# Substitutions in a minibinder against VirK

The target was the VirK protein from Pseudomonadota.

Target sequence: MNKSRLLLLALSLPTMSWASDALPDLPAVTQSLLAGKSVSVVLDLGLCKPGSSDVEPTKTRGGLRIDAFRVTEDGTLAFADDHFSVNRDGKPINQFLRYRVHPDGTAEFSMTIFSVPDYRQIDKTLTYQCGIGKGLRFFAGG

Starting binder sequence: GLTAAEREAFGQLARSASVRRQLRLLAAEDPESIDRFFRARAPNFFPDPPSPEMLERFRAWVRRRFGDDQ

Structure prediction before any mutation:
């Protein structure tokens, strides 16, 4: 009796119908982008694995609408974002955010900081291992 | 002129308003600054590192499209 009620409750609470229309996999994401639809991505680094032991875990969250993208020959989706900002020392910087999402649903996220306007790399690139449904969620819009 | 792949890639790069603002700043910079900007972004478009010829074409494209010397 109790197990059958729990099963029904799980089936009657579809997260996708209320929370939003998260795209389930890379083919759905690339199909939407190639059809000319707007696609947004939400990043949650707290659900990603740092790329090395000396990269501190973080709970940073972010989002972007994907403007420029490439689908490579192996089906990997590549896109980027960048932010002009000012670091703690008051110097202008470019935070370059790079995303690569593979057909198996795994993804790499990296952040590199460049000085402005000469675009020298200031520090090492920080890398995180993410995935669709694990740190990256994609949403089609109109 | 640009190759067909370069026209597509440079055009896609320039779809971003943030990138276009940076390209306007870069158009007045030394060639090495333009090259550093492009080398960071090229892996999203091309499987191999940029050749010297591609870098020269990118620099020329930036200066032509975003430069103030008009």
């Amino acid at each position: 009796m109790n197990k059958s009620r729990l099963l029904l409750l799980a089936l009657s609470l579809p997260t996708m119908s209320w929370a939003s229309d998260a795209l389930p996999d890379l083919p759905a994401v690339t199909q939407s982008l190639l059809a000319g639809k707007s696609v947004s991505v939400v990043l949650d680094l707290g659900l990603c694995k740092p790329g090395s032991s000396d990269v501190e875990p973080t709970k940073t969250r972010g989002g972007l609408r994907i403007d420029a993208f490439r689908v490579t020959e192996d089906g990997t989706l590549a896109f980027a974002d960048d932010h002009f900002s000012v670091n703690r020392d008051g110097k202008p910087i470019n935070q370059f955010l790079r995303y690569r999402v593979h057909p198996d649903g795994t993804a790499e996220f990296s952040m590199t900081i460049f000085s402005v306007p000469d675009y020298r790399q200031i520090d090492k690139t920080l890398t995180y291992q993410c995935g669709i449904g694990k740190g990256l969620r994609f949403f089609a819009g109109g | 002129g640009l190759t067909a792949a370069e026209r597509e890639a440079f055009g896609q790069l320039a779809r971003s308003a943030s990138v276009r603002r940076q390209l306007r700043l870069l158009a007045a910079e030394d060639p090495e600054s333009i090259d550093r900007f492009f080398r960071a972004r090229a892996p999203n478009f091309f499987p191999d590192p940029p050749s010297p010829e591609m870098l020269e074409r990118f620099r020329a494209w930036v200066r032509r499209r975003f430069g103030d010397d008009q």

All structures and outcomes described here were predicted by computation and have not been verified by measurement.

## Trial 1: R36H+P43I

Compared with the starting design, the first reference, R36H+P43I produced much looser predicted binding. Binder Arg36, in helix 3, had hydrogen-bonded to the backbone of target Asp118 and lain against Tyr119 and Arg120, whereas binder Pro43 only grazed target Arg98. The variant could not be placed reliably on the target. Histidine may have lacked arginine's reach, although either substitution could have been responsible.

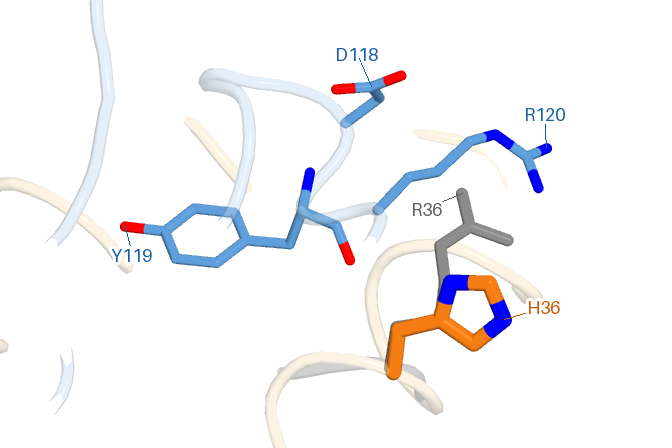
R36H is shown with the old side chain in gray, the new one in orange, and target Asp118, Tyr119 and Arg120 in blue. In every panel, a dashed line is a polar contact in that particular model; the text goes by what most predictions agree on, which may be fewer bonds.

## Trial 2: S33A+M54Q

Modelled with the target, the S33A+M54Q variant seemed about equal to the reference and was not kept. Alanine at binder position 33, in helix 3, still touched target Asp118 but lost serine's hydrogen bond to its backbone, suggesting that this bond was dispensable. Binder position 54, in helix 4, made no lasting contact with either side chain.

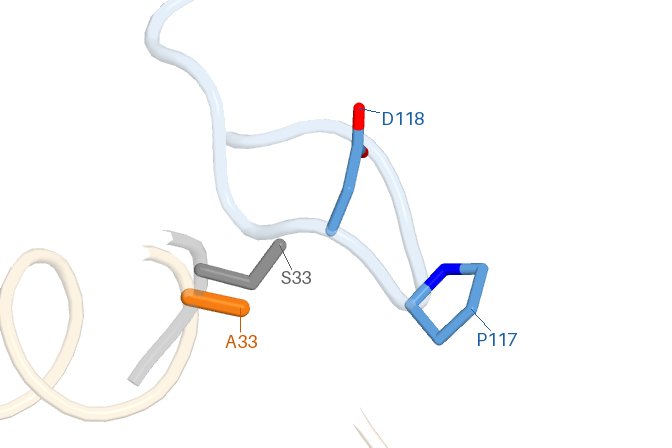
S33A is shown beside target Pro117 and Asp118.

## Trial 3: E29P+F37G

The binder was changed by E29P+F37G, and severe impairment of predicted binding followed. Its loop residue Glu29 had rested on target Pro117, and its Phe37 on target Tyr119. No dependable complex emerged. Glycine removed an aromatic ring and may have loosened helix 3, while proline may have strained the loop.

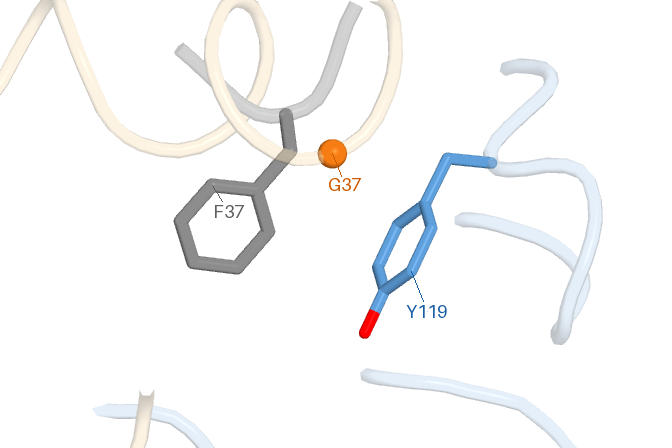
F37G is shown beside target Tyr119.

## Trial 4: N44L+F45Y

When N44L+F45Y was introduced, predicted binding improved, and the variant became the reference. In binder helix 3, Asn44 had only skimmed the target, whereas Leu44 settled against target Ala78, Phe79 and Ala80. Binder Tyr45 lost the backbone hydrogen bond that Phe45 had made to target Arg70. A nonpolar side chain meeting a nonpolar stretch of strand offered a plausible explanation, though leucine was not tested alone.

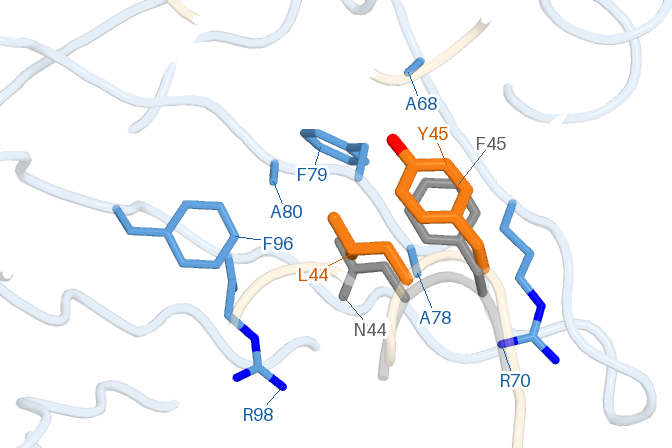
N44L+F45Y is shown with target Ala68, Arg70, Ala78, Phe79 and Ala80.

## Trial 5: R15L+R41G

R15L+R41G appeared highly detrimental to predicted binding. Binder Arg15, in helix 1, had merely brushed target Asp67. Binder Arg41, in helix 3, had formed a salt bridge with target Asp82, hydrogen-bonded to Asn94 and leaned on Phe96. Glycine could supply none of these side-chain interactions, which may explain why no convincing bound arrangement was found.

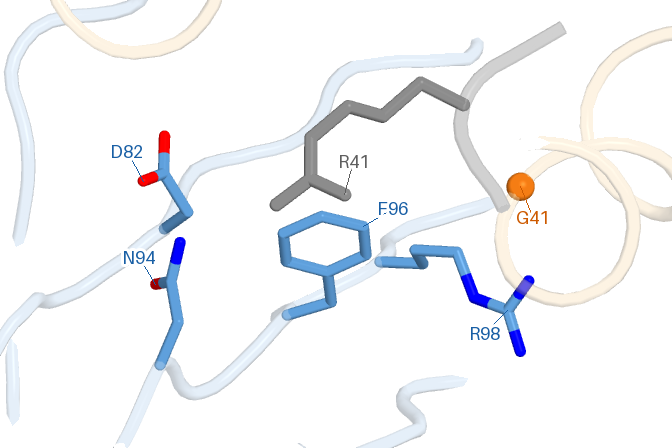
R41G is shown with target Asp82, Asn94, Phe96 and Arg98.

## Trial 6: S16H+L44E

S16H+L44E counted as neutral for predicted binding, so the reference stood. Binder Glu44 exchanged leucine's nonpolar contacts for salt bridges with target Arg98 and Arg100, while His16, in a binder loop, only grazed target Asp67 and Ala68. Binder Gln22 also changed hydrogen-bond partners. Position 44 apparently lay within reach of both nonpolar and basic surfaces and could use either.

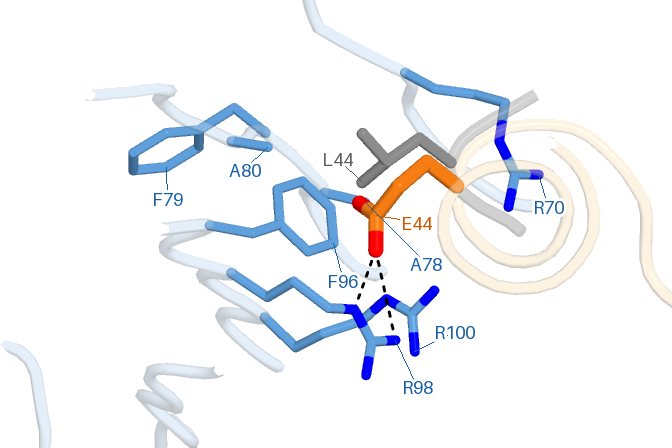
L44E is shown with target Arg70, Ala78, Phe79, Ala80, Arg98 and Arg100.

## Trial 7: R36L+L44Y

Relative to the reference, R36L+L44Y produced far looser predicted binding, with no trustworthy placement on the target. At binder position 36, leucine's side chain could not reproduce the hydrogen bond to the target Asp118 backbone. At position 44, tyrosine may have been too bulky for the surface around target Ala78 and Ala80. The two effects could not be separated.

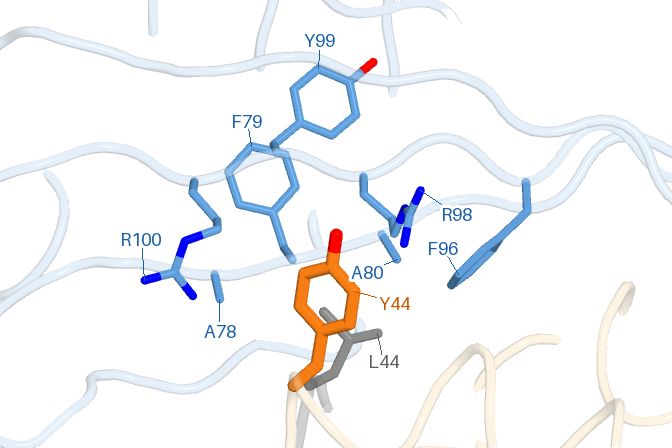
L44Y is shown with target Ala78, Phe79, Ala80 and their neighbours.

## Trial 8: S18N+P43D

The modelled S18N+P43D variant seemed a stronger binder and became the reference. In binder helix 2, Asn18 hydrogen-bonded to the backbone of target Asp82, a residue that serine had scarcely reached. Binder Asp43 kept the backbone hydrogen bond to target Arg70 and added a salt bridge with Arg98. Either new polar contact could have helped, outweighing the lost bond between binder Arg41 and target Asn94.

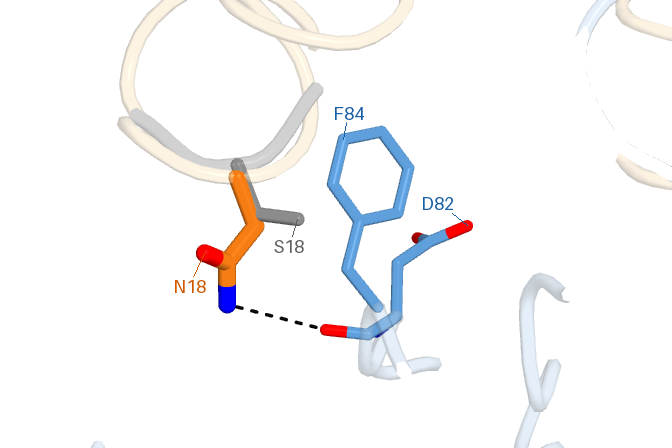
S18N is shown beside target Asp82 and Phe84.

## Trial 9: R36H+R41S

The reference was altered by R36H+R41S, and the predicted consequence was a large loss of binding. Binder Arg36 had bonded to the backbones of target Asp118 and Tyr119, and binder Arg41 had paired with target Asp82. The shorter replacements gave no reliable complex. As in earlier trials, both arginines looked important, although neither was replaced alone.

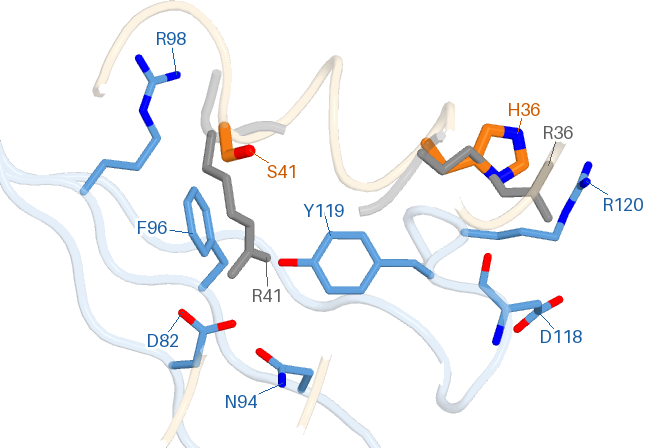
R36H+R41S is shown with target Asp82, Phe96, Asp118, Tyr119 and Arg120.

## Trial 10: S33Y+Y45D

When S33Y+Y45D entered the reference, predicted binding declined sharply. Binder Tyr33 lay against target Pro117 and Asp118 without serine's hydrogen bond, and binder Arg36 lost its bond to target Tyr119. Binder Asp45 made a backbone hydrogen bond to target Arg70 but gave up tyrosine's contact with Ala68. Since alanine had been tolerated at position 33, added bulk there or loss of the ring at 45 seemed likelier causes than the missing serine bond.

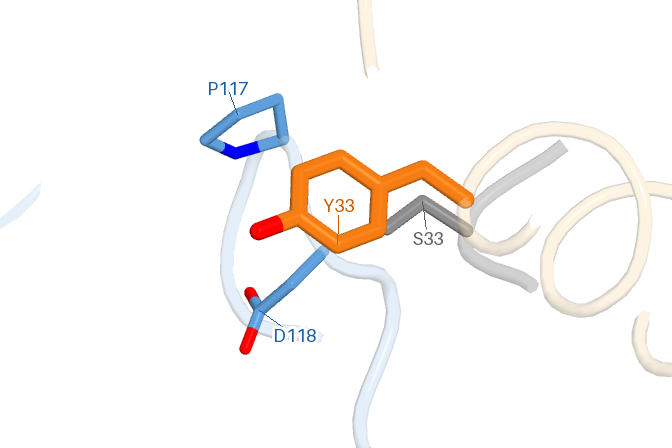
S33Y is shown beside target Pro117 and Asp118.

## Trial 11: R21V+E29L

R21V+E29L appeared beneficial to predicted binding and was carried forward. Binder Val21, in helix 2, preserved arginine's contact with target Phe84. Binder Leu29 touched target Asp118 as well as Pro117, and binder Gln22 and Leu25 also engaged that proline. Replacing a carboxylate near the acidic Asp118 with a nonpolar group may have let the binder sit more comfortably against this target loop, although valine could also have contributed.

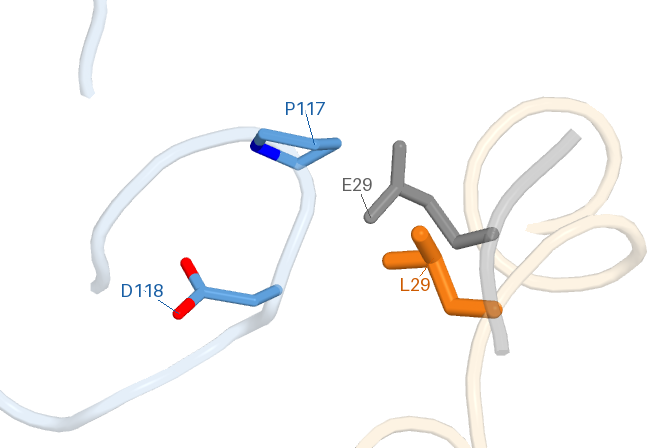
E29L is shown beside target Pro117 and Asp118.

## Trial 12: R15E+A40K

R15E+A40K amounted to a setback for predicted binding. Binder Lys40 retained alanine's contacts with target Arg98 and Phe114 and additionally reached Tyr119 and Gln121. Binder Glu15, like arginine, only brushed target Asp67. The contacts alone did not explain the decline, but each substitution placed a charge near a like charge on the target, which may have been costly.

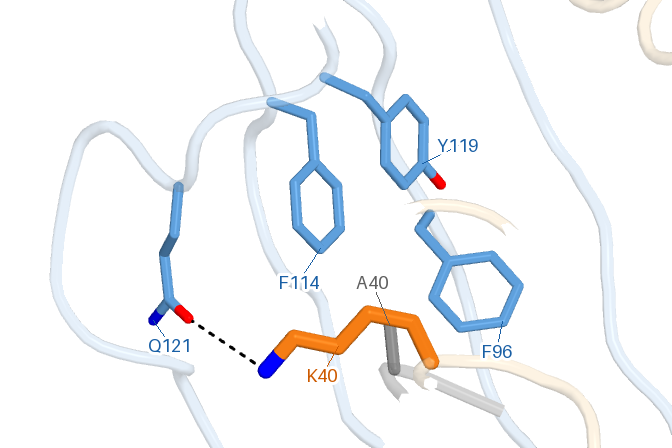
A40K is shown with target Phe96, Phe114, Tyr119 and Gln121.

## Trial 13: Q22E+L26K

Against the reference, Q22E+L26K produced much weaker predicted binding. In binder helix 2, Glu22 kept a hydrogen bond to target Asn94 but lost the one to the Pro117 backbone, for which a carboxylate has no donor. Binder Lys26 bonded to that backbone instead and pressed on target Tyr119, where leucine had made only light contact. Binder Leu25 and Leu29 both lost packing against the target loop, suggesting that the new charges disturbed the fit.

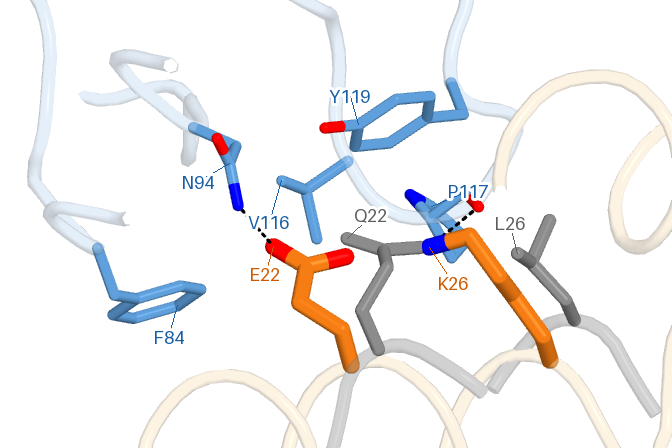
Q22E+L26K is shown with target Phe84, Asn94, Val116, Pro117 and Tyr119.

## Trial 14: D43M+Y45W

In the model, the D43M+Y45W variant seemed a far weaker binder. Binder Trp45 extended tyrosine's contact with target Arg70 to Ala68 and Phe69, but binder Met43 found no stable partner and forfeited the salt bridge to target Arg98. Hydrogen bonds from binder Ala40 to target Arg98 and from binder Gln22 to target Asn94 also disappeared. These polar losses may have outweighed the added packing.

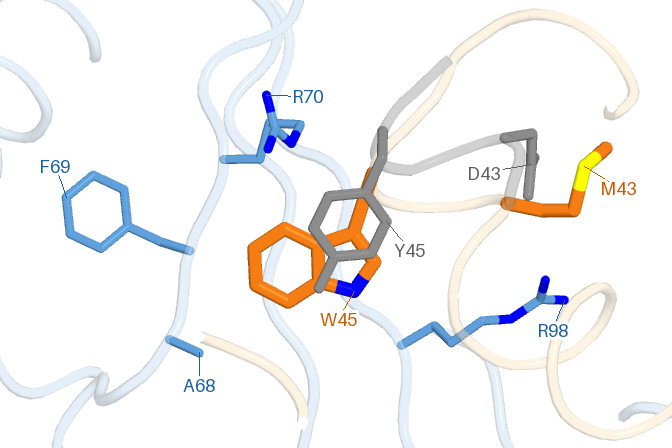
D43M+Y45W is shown with target Ala68, Phe69, Arg70 and Arg98.

## Trial 15: E8L+R39A

The binder received E8L+R39A, and predicted binding was greatly impaired. Neither position 8, in helix 1, nor position 39, in helix 3, contacted the target consistently before or afterward, so the contacts offered no explanation. An effect on the binder's own fold was possible.

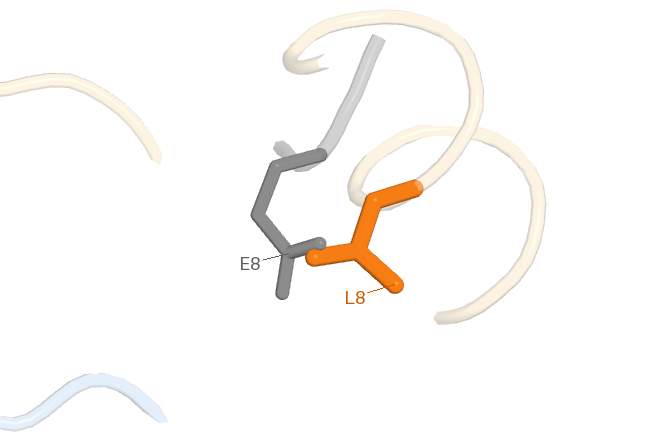
E8L is shown with no target residue near enough to be drawn.

## Trial 16: A28G+Y45W

When A28G+Y45W was introduced, predicted binding improved, and both substitutions were kept. Binder Trp45 again spread across target Ala68, Phe69 and Arg70, this time with binder Asp43 still paired to target Arg98. Binder position 28, in helix 2, remained without a lasting contact, while binder Ser16 gained a hydrogen bond to target Asp81. The comparison pointed to D43M as the liability in trial 14 and suggested that the larger ring helped here, although an indirect benefit from glycine could not be excluded.

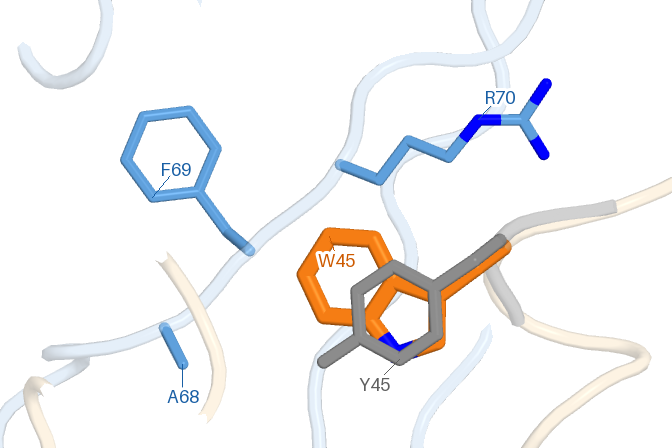
Y45W is shown with target Ala68, Phe69 and Arg70.

## The final design

The best design came from trial 16 and was predicted to bind far better than the start. It carried S18N+R21V+A28G+E29L+P43D+N44L+F45W.

Final binder sequence: GLTAAEREAFGQLARSANVRVQLRLLAGLDPESIDRFFRARADLWFPDPPSPEMLERFRAWVRRRFGDDQ

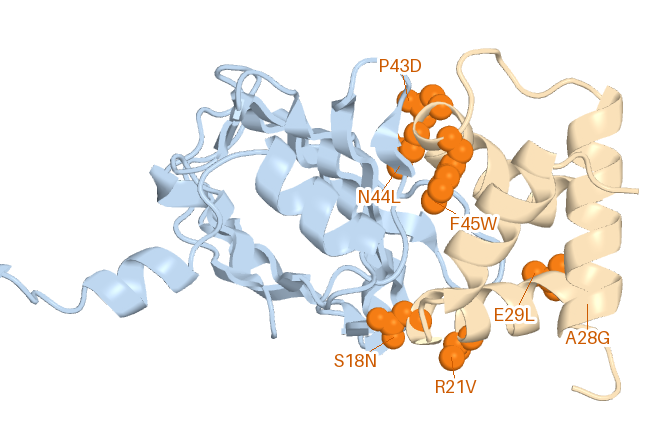
The final complex is shown with the target in pale blue, the binder in pale orange, and side chains that differ from the start as orange spheres.

## What the predictions favored

The predictions favored an interface built around binder helix 3. Arg36 reached the backbone of target Asp118 and Tyr119, while binder Arg41 and Asp43 complemented the charges of target Asp82 and Arg98, respectively. An aromatic residue at binder position 37 met target Tyr119, a small one at 40 fitted against target Phe96 and Phe114, and a broad ring at 45 covered target Ala68 to Arg70. Position 44 accommodated leucine or, before Asp43 was present, glutamate.

In binder helix 2 and the following loop, the favored designs placed neutral amides at 18 and 22 for hydrogen bonding. Nonpolar side chains at 21, 25 and 29 lay against target Phe84 or Pro117.

The predictions disfavored variants that removed binder Arg36, Arg41, Asp43 or the rings at 37 and 45, added bulk at 33, or introduced charges at 22, 26 and 40. Even substitutions away from the interface, at 8 and 39, could be costly. Because all substitutions came in pairs, each preference at a single position remained an inference.